# Editing an antibody Fv against a DUF7768 domain protein

An asparagine in one helix of the target, a DUF7768 domain-containing protein from Actinomycetes, sat amid both CDR3 loops of the starting antibody Fv. All structures and binding outcomes described here came from computation, not experiment.

Target sequence: MHPAEALFDTKPLVFTAHAAESAYLRERICAFVLGEGAVPVNPFMSLGYFLYGLAEKDLIRSANNNLVMRCDELWVFGERSDGVDVEVSFAQNSGIPIRWFEMDHYGEAITERAEPRSQPTSPLRPEI

Starting Fv: VH: EVHLLESGGNLVQPGGSLRLSCAASGFTFSNYFMSWVRQAPGKGLEWVSGVAPVKGRTDYADAVKGRFTITRDNSKNTLYLQMNSLRAEDTAIYYCAKLEFLEKGFVMDSWGQGTLVTVSS VL: DIQMTQSPSSLSASVGDRVTITCQASQDIDKNLAWYQQKPGKAPELRIYDASSLQTGVPSRFSGSGSGTDFTFTISSLQPEDIATYYCQQTYKLPRTFGPGTKVDIK

A model of the two together, with the target as the first chain:
Amino acid sequence: MHPAEALFDTKPLVFTAHAAESAYLRERICAFVLGEGAVPVNPFMSLGYFLYGLAEKDLIRSANNNLVMRCDELWVFGERSDGVDVEVSFAQNSGIPIRWFEMDHYGEAITERAEPRSQPTSPLRPEI
Amino acid sequence: EVHLLESGGNLVQPGGSLRLSCAASGFTFSNYFMSWVRQAPGKGLEWVSGVAPVKGRTDYADAVKGRFTITRDNSKNTLYLQMNSLRAEDTAIYYCAKLEFLEKGFVMDSWGQGTLVTVSS
Amino acid sequence: DIQMTQSPSSLSASVGDRVTITCQASQDIDKNLAWYQQKPGKAPELRIYDASSLQTGVPSRFSGSGSGTDFTFTISSLQPEDIATYYCQQTYKLPRTFGPGTKVDIK
């Protein structure tokens, strides 16, 4: 029997939202989610940095929204950004529970926290 | 062109039940969040319930939780609202609405003409 | 829950007048606000989303502004076909909530 055949149990699917600046920590973030008993869906693992221009940005944004919609929860790591705020707004409007985490620069200390204040509104800041 | 047509509104007694339908056309129904919004005579708009296009995720206003059930049939392009334990305060025109995610929020970008539900003894 | 209020509850103005309606949210909702127009006997129609963006096909005399908790809807030159009740709606989170409406009539 392959070892994976004995590990088939139901776990929540979790969208891991974080700023592009924190994407270097995406593996540590996903490992943290696995350790919490959930299955991570990380946009920088699946969609990279806009697939480096291999697809239209609106298709990538649509795919990202589809990933969020299919997850059971949204977990937000680190600082908010315009991109993260779109995912947060989608979850808030869709009934998807949101949990908030702070982390150090090395991703070694990830702890749950209360919802941080949103950034002040900035005019015309395009984000993924 | 997007078209939404509600039906099933009727006169019912308190404690009764009623099922509303909304037939949808002119868009890919299975891709969109849908909602019911009601308006009591001479009053404002009140959101009642919504359903996601996937995973069967539903949401309800507190006033209707446990009494109303929203469902959708993507194969028939139809939205439903099952209303049980009806009360006089449920008297309203019930609108079907298509939701679109624009910028950072869902908006109701298309509405049906509504169907009247009257709950009276 | 986010409570929405509107002012005034009703107004009358002459054709060509500038009409201003305000809407307030009970908490900061950023720019997550929509405006709907409901003509007598008709279903509501979306006019403005994201506080200031005009929906396709909406005449340029309609505009919206604001962020945070205070929002404004303006008709720069009132026309007879603008007789309606106008509702704001926060698009920030569930439950979805509307303002109580502002009825606009012609003198």

HC and LC mark the antibody's heavy and light chains, each numbered sequentially; unprefixed residues belong to the target. Each design was compared with the reference, the best design up to that point.

## LC Leu94Tyr

LC Leu94, in CDR-L3, lay against Asn93 and shared a backbone hydrogen bond with Gln92. With tyrosine there, the design scored far below the reference. No reliable binding pose emerged, suggesting that the ring was too bulky for this close approach.

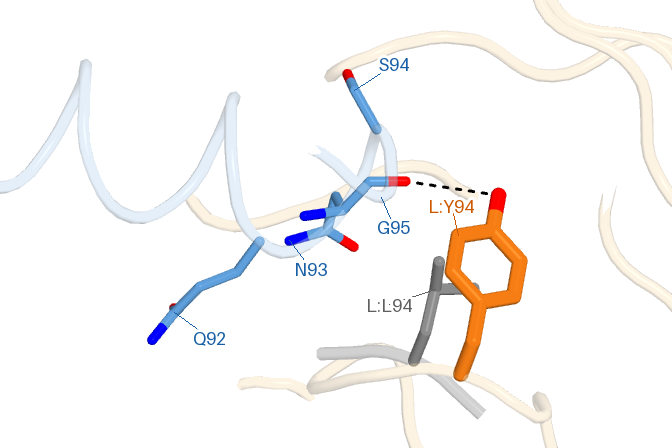
LC Leu94Tyr near target Gln92, Asn93 and Ser94, with the old side chain gray, the new one orange and target residues blue. Throughout, dashed lines are the polar contacts of just the one model drawn; only those that persist from model to model count as bonds in the text.

## HC Phe101Leu

In CDR-H3, HC Phe101 rested on Val86 and Phe90. The leucine design was expected to be a much weaker binder. It could not be placed with confidence, perhaps because leucine covered this hydrophobic patch less well than a flat ring.

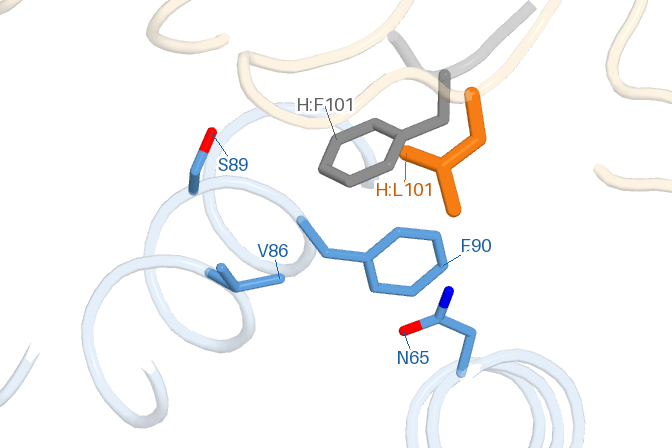
HC Phe101Leu with target Val86, Ser89 and Phe90.

## LC Asp30Thr

LC Asp30, in CDR-L1, had no persistent contact with the target. Threonine scored about level with the reference and was not kept. It found no lasting partner either, so removing the charge alone appeared to offer little.

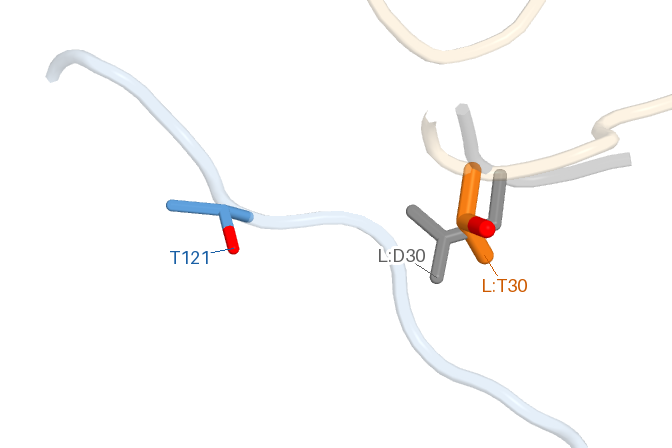
LC Asp30Thr with target Thr121.

## LC Asp30Asn

The same unengaged aspartate was changed to its amide, asparagine. This design scored above the starting Fv and became the reference.

LC Asn30 hydrogen-bonded to the Ser122 backbone, and the pose shifted. HC Phe101 traded Val86 for Met69, HC Leu102 gained packing and a backbone hydrogen bond with Asn65, and HC Lys104 lost its backbone bond to Ser89. The amide may have offered a donor that aspartate lacked and threonine could not position, although the rearrangement could have mattered as much.

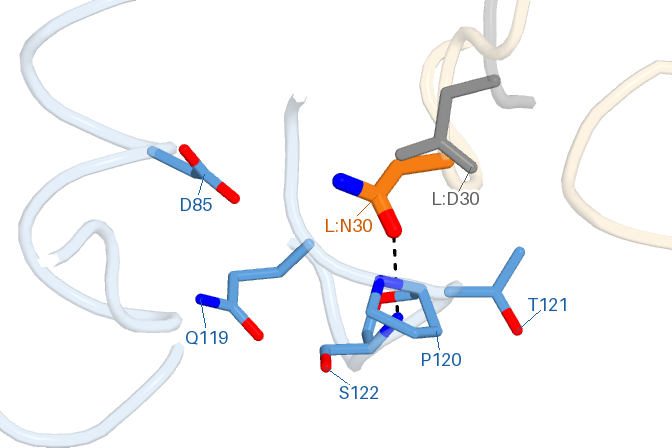
LC Asp30Asn with target Pro120, Thr121 and Ser122.

## HC Asp59Leu

HC Asp59, in CDR-H2, only grazed Ser94 and Gly95. Leucine was expected to make a stronger binder, and the edit was carried forward. The new side chain packed against Ser94, while HC Arg57 gained contact with Gly95. A nonpolar group probably suited this helix end better than a carboxylate with no charged partner.

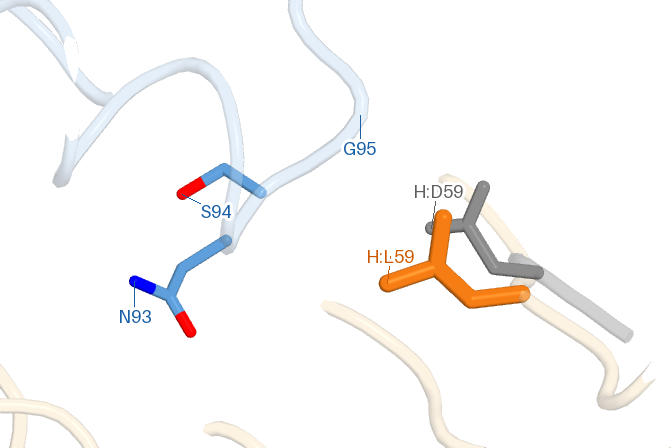
HC Asp59Leu with target Asn93, Ser94 and Gly95.

## HC Val54Leu

HC Val54, also in CDR-H2, by now just brushed Arg70. Lengthening it to leucine gave a design that scored below the reference. Leucine did pack against Arg70, so the contacts left the decline unexplained.

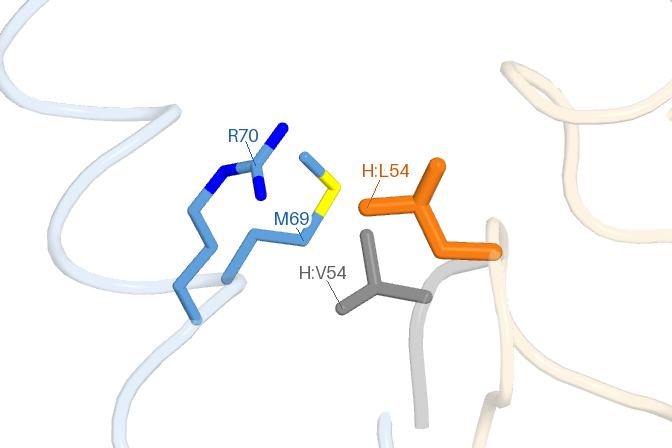
HC Val54Leu with target Met69 and Arg70.

## HC Phe106Ser

The ring of HC Phe106, in CDR-H3, lay against Phe90 and Asn93. A much weaker binder was expected with serine in its place. The model settled on no dependable pose, consistent with the loss of a central hydrophobic support.

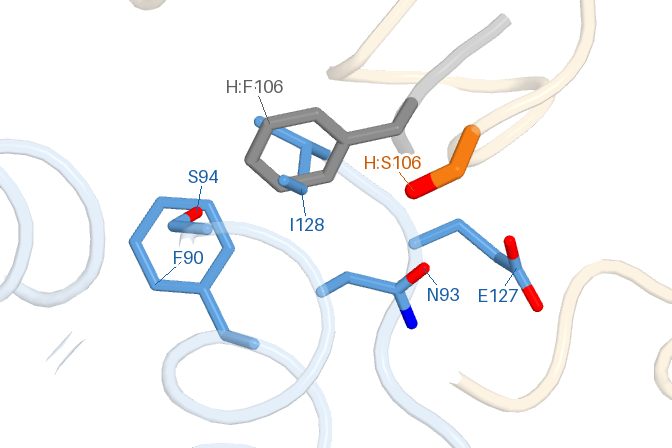
HC Phe106Ser with target Phe90, Asn93 and Ser94.

## HC Phe106His

Histidine replaced the same ring on Phe90 and Asn93. The design scored far below the reference. HC His106 kept both contacts and hydrogen-bonded to Ser94, while HC Leu59 lost its packing there. The new bond may not have repaid the cost of burying a smaller, polar ring.

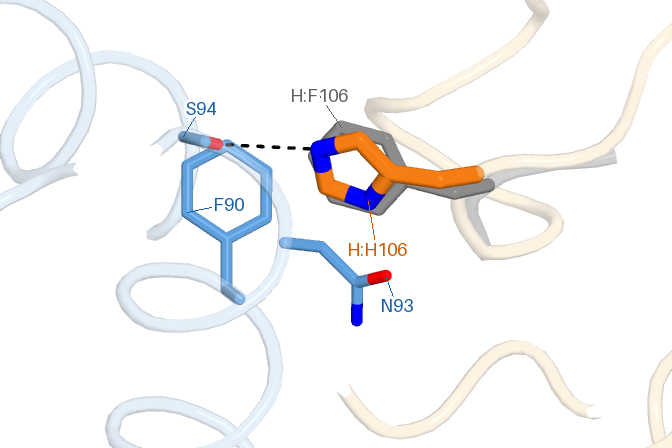
HC Phe106His with target Phe90, Asn93 and Ser94.

## HC Phe106Tyr

This edit added a hydroxyl to the ring that contacted Phe90 and Asn93. The design was expected to be a weaker binder, though by less than the serine and histidine designs.

HC Tyr106 retained the packing and made a backbone hydrogen bond with Asn93. However, the pose moved, separating HC Pro53 from Met69 and HC Leu102 from Asn65. The three substitutions together suggested a site fitted to an unsubstituted, nonpolar ring.

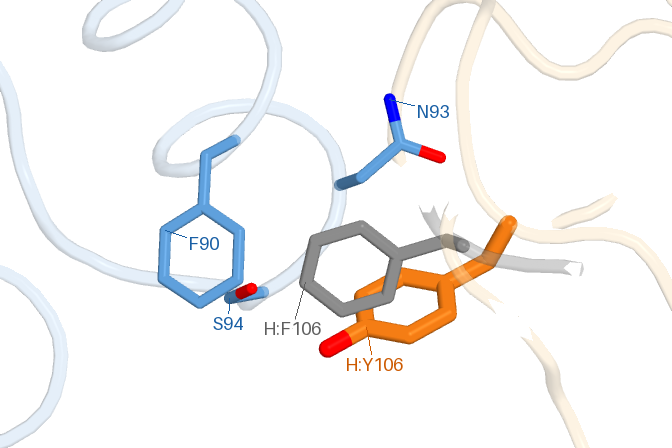
HC Phe106Tyr with target Phe90, Asn93 and Ser94.

## HC Phe101Leu with LC Asn30 and HC Leu59

In the current reference, HC Phe101 spanned Met69 and Phe90. Leucine in this setting scored far below it. Both contacts survived, but HC Leu102 left Asn65 and LC Tyr92 lost a hydrogen bond to Arg80. The ring may have helped seat the wider interface as well as covering the patch.

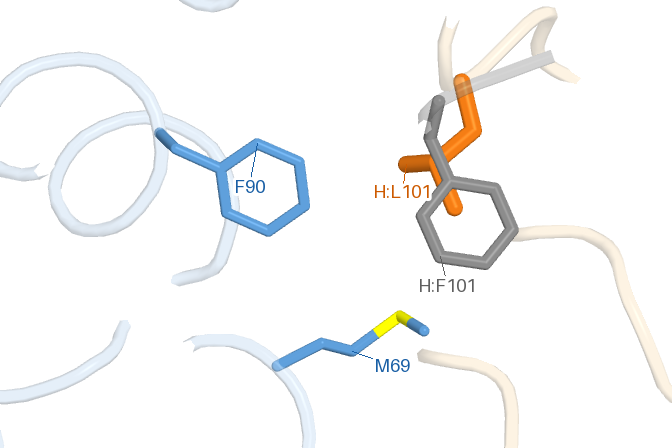
HC Phe101Leu with target Met69 and Phe90.

## HC Gly105Ile

HC Gly105, in CDR-H3, made only glancing contact with Arg61. The isoleucine design was expected to be a far weaker binder. In the altered pose, isoleucine merely skimmed Ser89, HC Phe101 slid from Met69 back to Val86, and HC Leu102 lost Asn65. The loop probably depended on glycine's small size or backbone freedom.

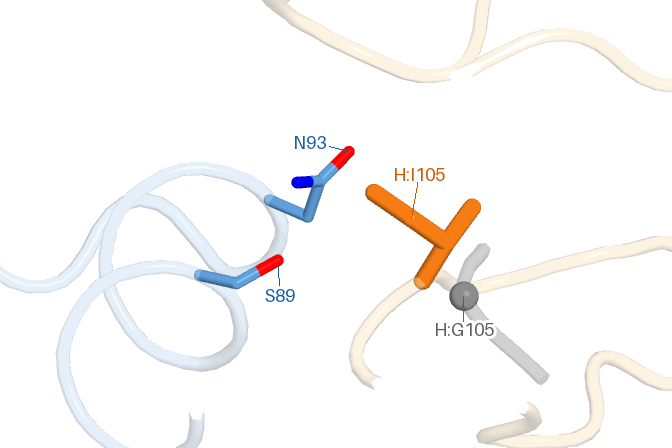
HC Gly105Ile with target Ser89 and Asn93, the old binder overlaid on the new pose.

## HC Leu59Ile

HC Leu59, which packed against Ser94, was exchanged for its isomer. The design scored below the reference. Isoleucine touched Asn93, Ser94 and Gly95 only lightly, suggesting that branching nearer the backbone fitted less well.

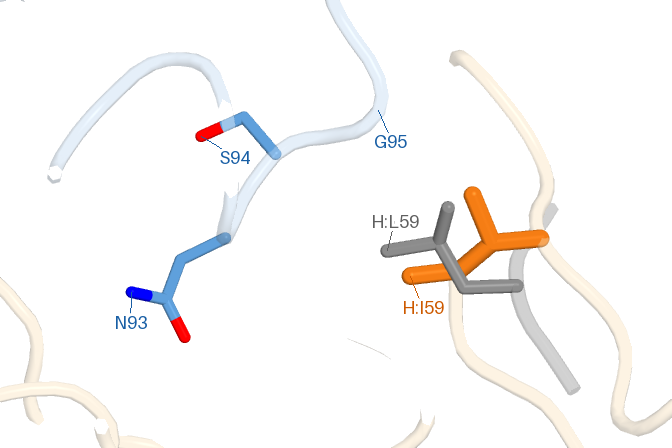
HC Leu59Ile with target Asn93, Ser94 and Gly95.

## LC Leu94Val

LC Leu94 still contacted Asn93 and hydrogen-bonded backbone to backbone with Gln92. Shortening it to valine gave what was expected to be a stronger binder, and this became the reference.

Valine preserved both interactions, and HC Arg57 recovered a hydrogen bond to the Cys71 backbone seen in the starting complex. Given the tyrosine result, a compact side chain may have let the chains settle together more easily.

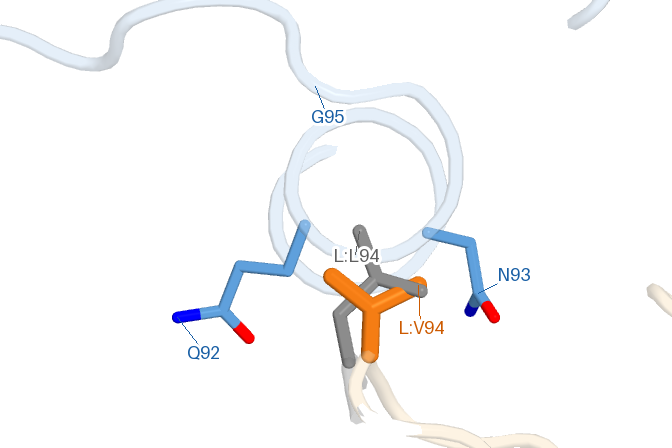
LC Leu94Val with target Gln92, Asn93 and Gly95.

## HC Leu59Ile with LC Val94

With LC Val94 in place, HC Leu59 still rested on Ser94. Isoleucine again scored below the reference and was dropped. This time it packed against Ser94 and Gly95, so lost contact could not explain both results. Its branching may have suited the local backbone less well.

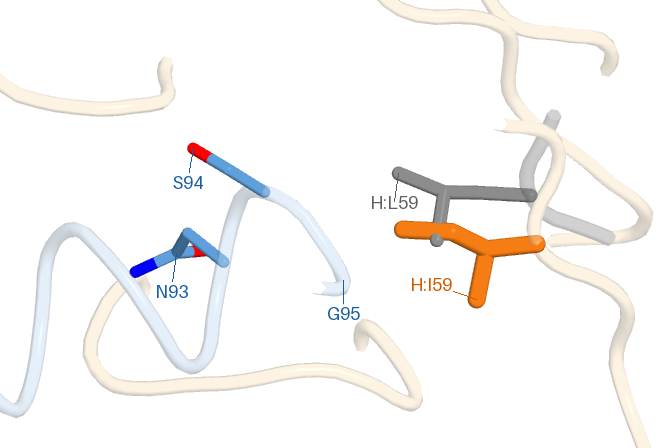
HC Leu59Ile in the LC Val94 background, with target Asn93, Ser94 and Gly95.

## The final design

The best design combined LC Asp30Asn, HC Asp59Leu and LC Leu94Val. It was expected to be a much stronger binder than the starting Fv, although its interface was modelled with only moderate confidence.

Final Fv: VH: EVHLLESGGNLVQPGGSLRLSCAASGFTFSNYFMSWVRQAPGKGLEWVSGVAPVKGRTLYADAVKGRFTITRDNSKNTLYLQMNSLRAEDTAIYYCAKLEFLEKGFVMDSWGQGTLVTVSS VL: DIQMTQSPSSLSASVGDRVTITCQASQDINKNLAWYQQKPGKAPELRIYDASSLQTGVPSRFSGSGSGTDFTFTISSLQPEDIATYYCQQTYKVPRTFGPGTKVDIK

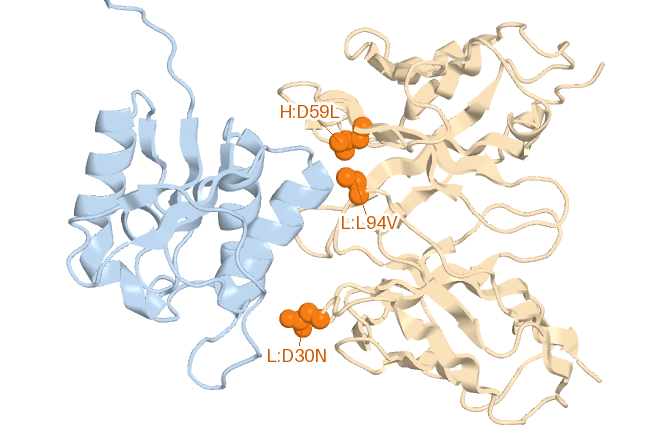
The final complex, with the target pale blue, the binder pale orange and side chains that differ from the start as orange spheres.

## What the predictions favored

The modelled interface centered on Asn93, which hydrogen-bonded with LC Thr91, LC Tyr92 and LC Arg96. Beside it, the predictions favored phenylalanine at both HC 101 and HC 106, covering Met69, Phe90 and Asn93. They also favored compact valine at LC 94, leucine at HC 59 against Ser94, glycine at HC 105 and valine over leucine at HC 54. Asparagine was preferred at LC 30, although its Ser122 bond was not among the final contacts.

Salt bridges from HC Lys55 to Asp72 and LC Asp50 to Arg61 flanked this core, along with HC Leu102 on Asn65, but these positions were never edited.

The predictions argued against smaller or more polar replacements for either phenylalanine, bulk at LC 94 or HC 105, and aspartate or isoleucine at HC 59. An extra contact was often no advantage, especially when CDR-H3 lost its hold on Asn65.